The target is a bacterial Rieske domain-containing protein.

Target sequence: MTQYFQVAKTSDIPSGERKRIELNGERISIFNIDGEFFAIYDQCPHKKTAPLIRGTLNEVGVKCPNHGYRFDLKTGECDRGERFNTRVYPIKIVEGNILIGPASKCENQ

Starting binder sequence: STEERFEAEDVIYGIANDEFFDEAIRALGRIARDPALRDLLIESHDKFWPEYDEEDRADLVRGLRRARRRVGGEAAELLDELRARQ

Computed backbone of the complex, before any changes:
Amino acid sequence: MTQYFQVAKTSDIPSGERKRIELNGERISIFNIDGEFFAIYDQCPHKKTAPLIRGTLNEVGVKCPNHGYRFDLKTGECDRGERFNTRVYPIKIVEGNILIGPASKCENQ
Amino acid sequence: STEERFEAEDVIYGIANDEFFDEAIRALGRIARDPALRDLLIESHDKFWPEYDEEDRADLVRGLRRARRRVGGEAAELLDELRARQ
Repeated sequence: MTQYFQVAKTSDIPSGERKRIELNGERISIFNIDGEFFAIYDQCPHKKTAPLIRGTLNEVGVKCPNHGYRFDLKTGECDRGERFNTRVYPIKIVEGNILIGPASKCENQ
Repeated sequence: STEERFEAEDVIYGIANDEFFDEAIRALGRIARDPALRDLLIESHDKFWPEYDEEDRADLVRGLRRARRRVGGEAAELLDELRARQ
């Protein structure tokens, strides 16, 4: 069953900004890039003590603050090898509300 | 609250991560003096410890030892409690 949960309003995260939320016990980082929203698991899979909310945006990707591993925000794919891929979450925008669905599977783990 | 949980989790992260260590130590004093925040910190540690691999666990143990040398009182007692739970 695909279920979406309302987690924030679009007004809470202006363009270029980000916000952490918690859903089902997981910390999720939401990024607004030029009006488009992306959600990724907050923990860096290479350095589990590095939160991606503190990472640097690079186009539609985020770089881990510790070692610069880059994760594609659409797919969760890591530029340093698929064993470091992580999960992303689908987003729907409904009447100014941000809804998040279940995490994507990383097929190349 | 969610924000308090994030703060507690960030402290565990920072103790194990040189980049955020000083920030974590500054927060620890306030956390140690508030029973609800103490519980959240312990809960955060217990949530993360089983999931950490050997390298991350080593980083946390090293960070807890380093932090213990920097603090006293209730903060030191809280750090000792975390180590005892491992």

All structures and changes in binding described here are computed by a model that evaluates predicted interfaces; none is measured.

## Step 1: R5G+F6M

In the binder's first helix, R5 forms a salt bridge with target E22, and F6 lies against target R20, I21, E22 and R27. With R5G+F6M, the binder may well bind less avidly than the starting design, the initial reference. The model finds no reliable placement for it. Glycine removes a charge and favors helices poorly, which could explain the loss without implicating methionine.

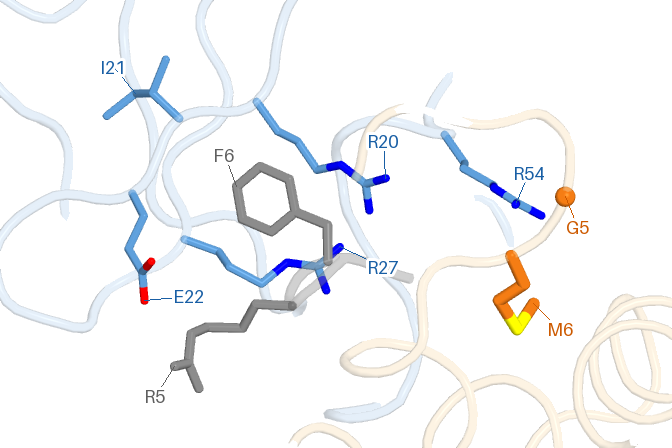
R5G+F6M overlaid on the reference pose near target R20, I21, E22 and R27, with old side chains gray, new ones orange and target residues blue. The close-ups each come from a single predicted structure, whose polar contacts are dashed; the text counts only contacts that most of the models share.

## Step 2: E9R+E51D

Binder E9 rests against target R27 and pairs with its charge, while E51, in the third helix, grazes target K48. Probably, E9R+E51D leaves the binder binding less tightly. Its position becomes uncertain, plausibly because one arginine now faces another.

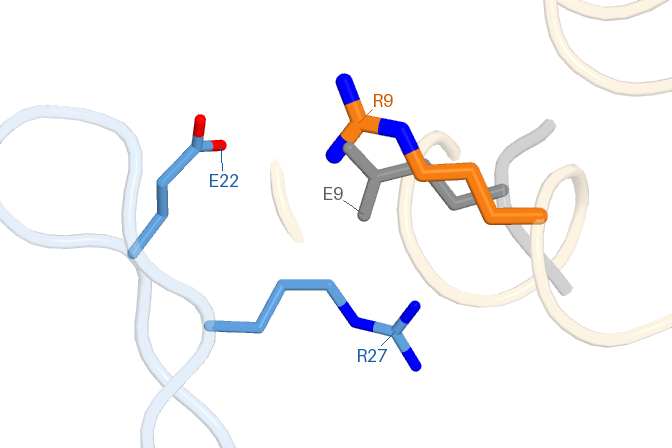
E9R beside target E22 and R27.

## Step 3: D10E+E51D

Binder D10, in the first helix, bridges target R20 and R27; E51 only brushes target K48. The prediction for D10E+E51D is a regression from the reference, without a dependable pose. Both replacements preserve charge, so side-chain length may matter.

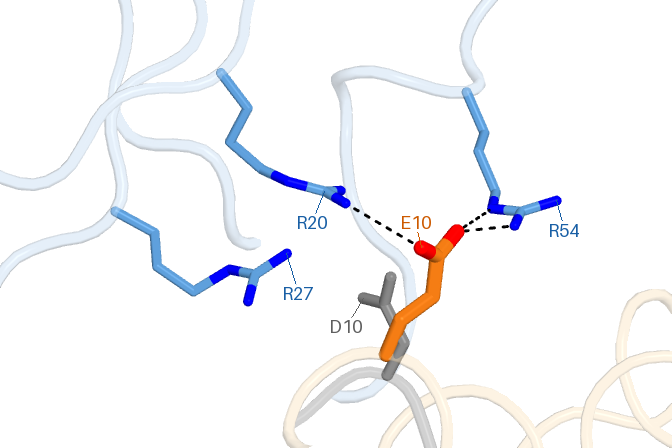
D10E near target R20, R27 and R54.

## Step 4: D10E+K47L

Binder D10 pairs with the target's arginines, and the binder's K47, in the third helix, hydrogen-bonds to the backbone of target G25. Carrying D10E+K47L, the binder is predicted to be impaired in binding. No clear arrangement emerges. Leucine cannot supply that hydrogen bond, and glutamate may reach too far.

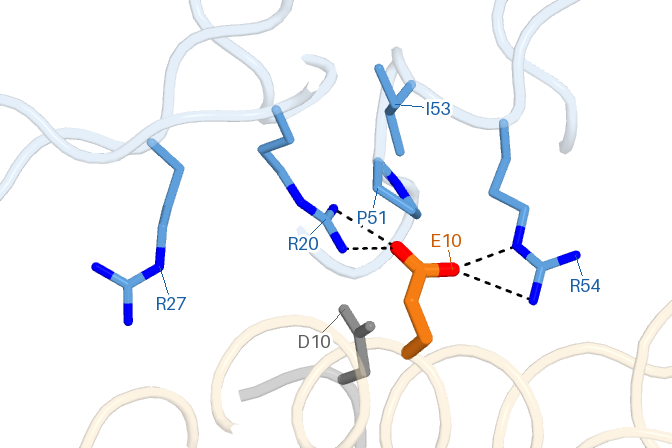
D10E with target R20, R27, P51 and R54.

## Step 5: K47L+Y52W

Binder K47 reaches the backbone of target G25, and Y52, in a loop, leans on target K48 and T49. With K47L+Y52W, the binder may well hold the target less avidly. The model cannot place it with assurance. The lost hydrogen bond donor or the bulkier ring could be responsible.

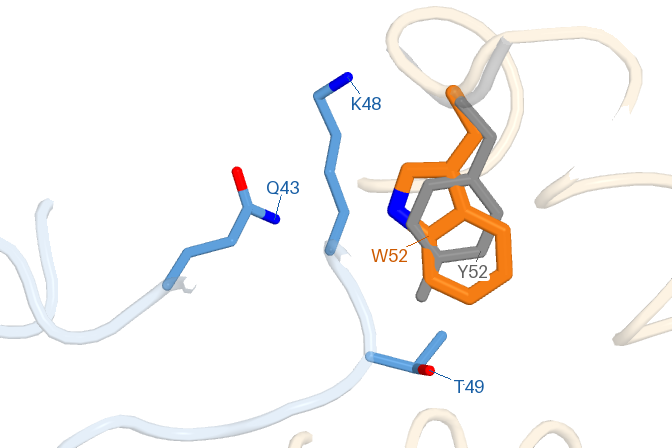
Y52W overlaid on the reference pose near target Q43, K48 and T49.

## Step 6: D10P+E19Q

Binder D10 engages target R20 and R27, whereas loop residue E19 hardly meets target N66. D10P+E19Q probably leaves the binder less tightly bound, and its pose is unresolved. Proline is the likelier cause, since it removes the charge and interrupts the helix's backbone hydrogen bonding.

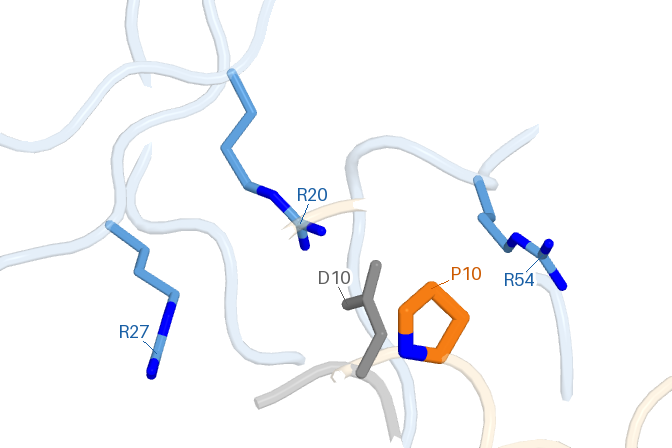
D10P near target R20, R27 and R54.

## Step 7: R5V+N17D

Binder R5 pairs with target E22. N17, just past the first helix, hydrogen-bonds to target N66 and the backbone of target T49. For R5V+N17D, the computed result is a regression, with no settled pose. Valine cannot form a salt bridge, and aspartate lacks asparagine's ability to donate hydrogen bonds, so both may cost polar contacts.

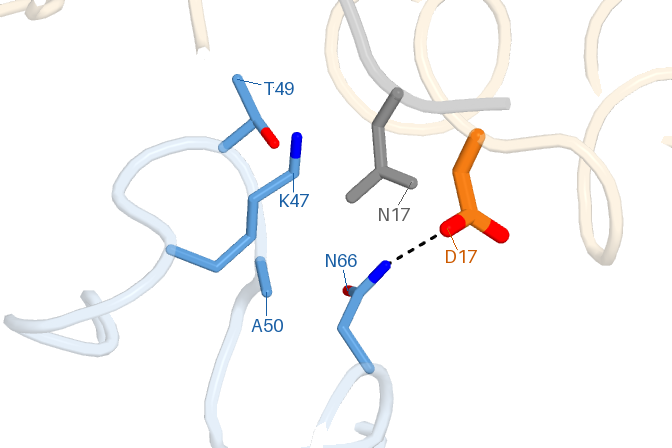
N17D among target K47, T49, A50 and N66.

## Step 8: E9D+D10Y

Binder E9 and D10 both form salt bridges with target R27, and D10 also with target R20. Carrying E9D+D10Y, the binder is expected to bind worse than the reference. Its placement is doubtful. Shortening one acid and exchanging the other for a neutral ring probably spoils the match to these arginines.

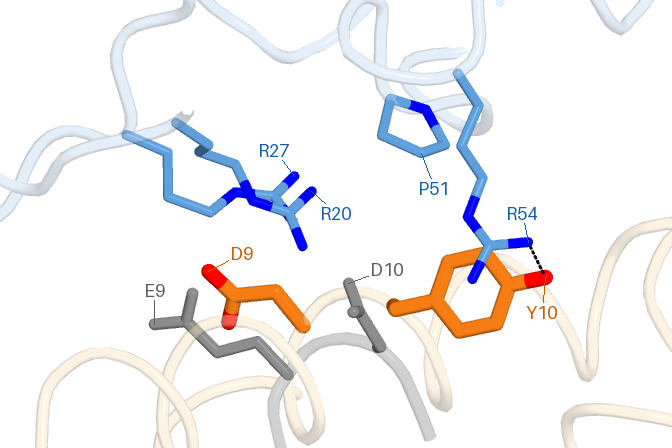
E9D+D10Y near target R20, R27, P51 and R54.

## Step 9: D10Q+A16S

Binder D10 bridges target R20 and R27, while A16, at the end of the first helix, sits against target T49. With D10Q+A16S, the binder may well lose avidity. No convincing complex is modelled. Glutamine offers the arginines no countercharge, and serine makes a small nonpolar contact more polar; either could contribute.

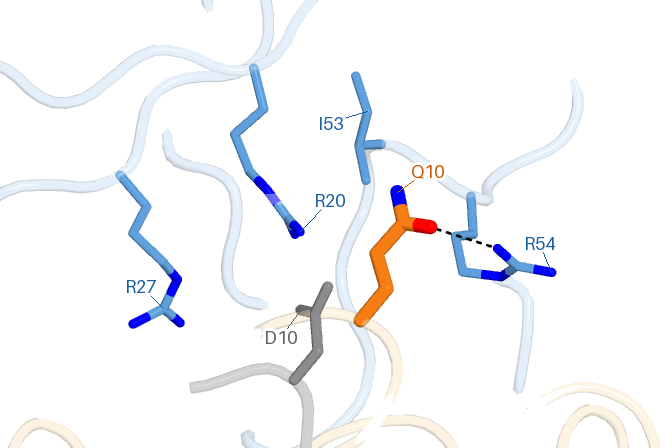
D10Q near target R20, R27, I53 and R54.

## Step 10: F20E+K47E

Binder loop residue F20 covers target R54 and P65, and binder K47 bonds to the backbone of target G25. Probably, F20E+K47E loosens binding. The model gives no trustworthy orientation. Glutamate might complement R54, but it seems a poor substitute for either a broad ring or a hydrogen bond donor.

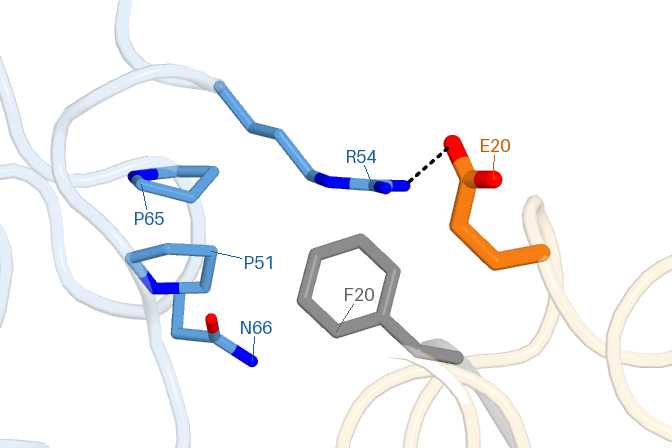
F20E near target P51, R54, P65 and N66.

## Step 11: F6L+E19K

Binder F6 contacts target R20, I21, E22 and R27, and E19 skims target N66. The prediction for F6L+E19K is an improvement, and this variant becomes the reference. L6 retains the packing against target R20, I21 and R27, while K19 settles on target P65. Leucine may fit the target's strands more comfortably, and lysine's methylene chain may suit the proline ring. Their contributions cannot be separated.

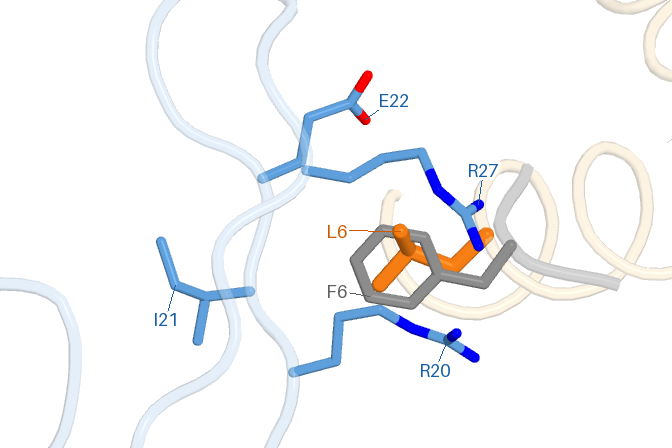
F6L against target R20, I21, E22 and R27.

## Step 12: E23R+P50A

Binder E23, in the second helix, forms a salt bridge with target R54; P50, in the third, has no lasting target contact. Carrying E23R+P50A, the binder is predicted to be impaired relative to the new reference. R23 puts positive charge near R54, and A50 makes no stable contact either. Binder D10 gains a salt bridge with R54 and N17 packs against target T49, but these apparently fail to offset the repulsion.

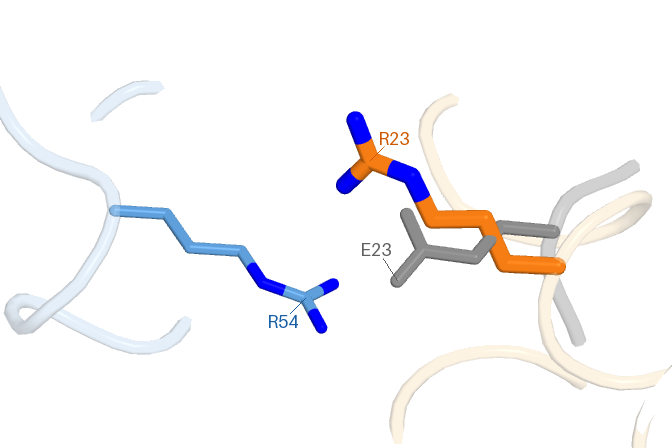
E23R beside target R54.

## Step 13: K19E+F48K

Binder K19 lies on target P65, and F48, in the third helix, just reaches target R27. With K19E+F48K, the binder may well bind far less avidly, and it has no well-defined pose. Restoring glutamate presumably sacrifices the proline contact. The starting design accommodates E19, however, so F48K is also suspect: it brings positive charge toward R27 and may disturb the binder's own packing.

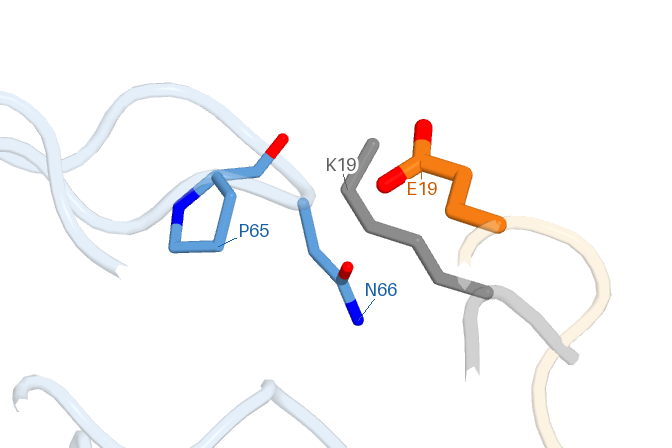
K19E near target P65 and N66.

## Step 14: K47R+D56N

In the current reference, binder K47 pairs with target E22 as well as bonding to the backbone of target G25. Binder D56, in the fourth helix, lightly touches target K47, K48 and T49. K47R+D56N probably leaves the binder binding less tightly. R47 holds no persistent contact, while N56 hydrogen-bonds to the target's K47 and packs against T49. Those gains seem insufficient to repay the lost lysine contacts and the removal of an acid near the target's lysines.

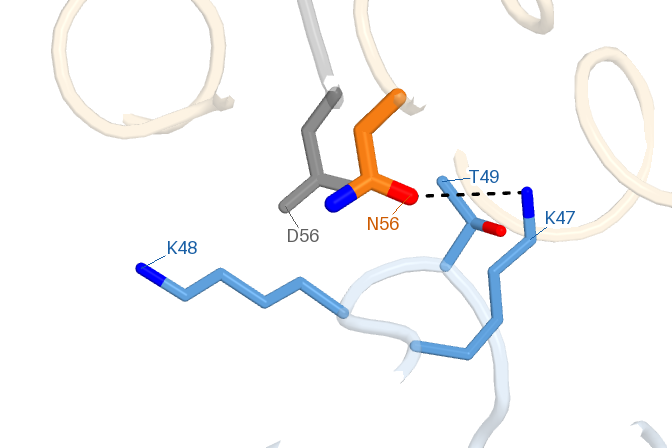
D56N beside target K47, K48 and T49.

## Step 15: E9R+Y13R

Binder E9 pairs with target R27 but also lies near the like charge of target E22. Y13, a helical turn along, rests on target R27, T49 and P51. For E9R+Y13R, the computed result is a large regression, with no credible placement. Crowding arginines around R27 probably outweighs any relief near E22.

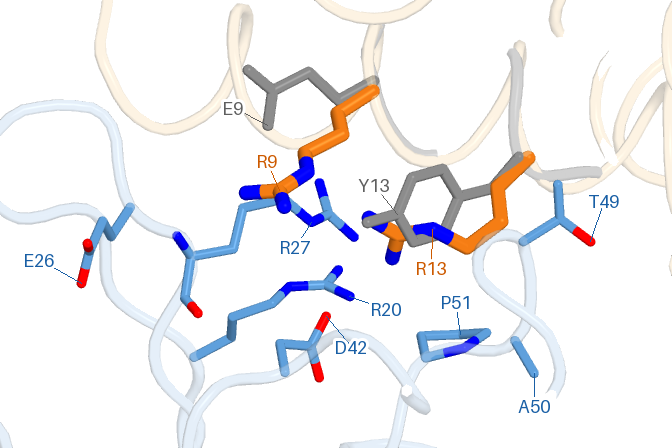
E9R+Y13R overlaid on the reference pose near target R20, E26, R27, T49 and P51.

## Step 16: Y13M+D39E

Binder Y13 packs against target R27, T49 and P51, while D39, in the third helix, makes no consistent contact. Carrying Y13M+D39E, the binder is predicted to be greatly improved in binding, and it becomes the reference. M13 keeps T49 and P51 but leaves R27; E39 still has no regular target partner. Binder N17 gains a further hydrogen bond to T49, and D56 one to the backbone of target K48. A slimmer, flexible, uncharged side chain at position 13 may let this target loop nestle closer, although a contribution from D39E cannot be excluded.

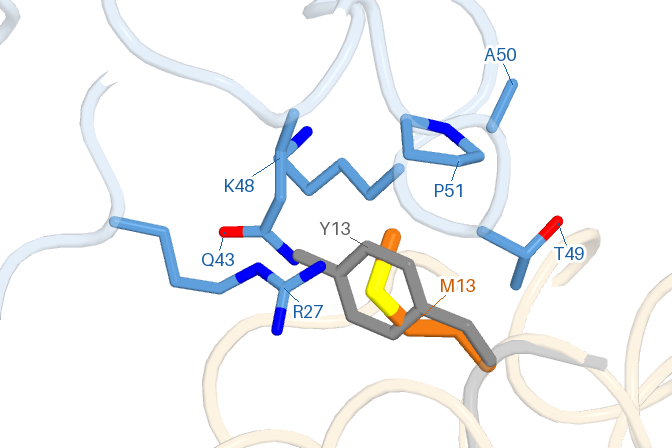
Y13M among target R27, K48, T49 and P51.

## The resulting design

The best design carries F6L+Y13M+E19K+D39E. It is predicted to bind far better than the starting design, and its interface is modelled with confidence.

Final binder sequence: STEERLEAEDVIMGIANDKFFDEAIRALGRIARDPALRELLIESHDKFWPEYDEEDRADLVRGLRRARRRVGGEAAELLDELRARQ

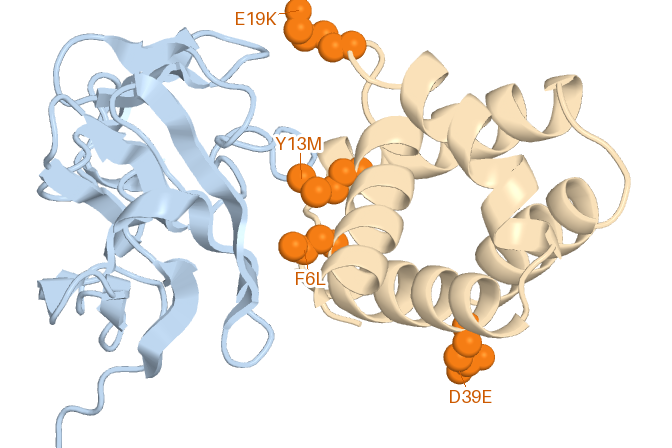
The whole final complex, with the target pale blue, the binder pale orange and side chains that differ from the start as orange spheres.

## What the target asks of a binder

The predictions favor acids facing the target's basic residues: binder E9 and D10 at R27, D10 also at R20, E23 at R54, and D56 and D59 at the target's K47. They favor nonpolar packing alongside these pairs, with binder L6 on the strands around target I21, M13 and A16 on target T49, F20 across target P51, R54 and P65, and Y52 on target K48 and T49. Binder N17 supplies hydrogen bonds to target T49 and N66. Among the binder's basic residues, R5 meets target E22, K19 lies on target P65, and K47 bonds to the backbone of target G25.

The predictions discourage added positive charge near target R27 or R54, glycine or proline within the first helix, and replacing binder D10 or K47, even with a residue of like charge. Because every replacement is tested with a partner, these preferences are inferences from pairs.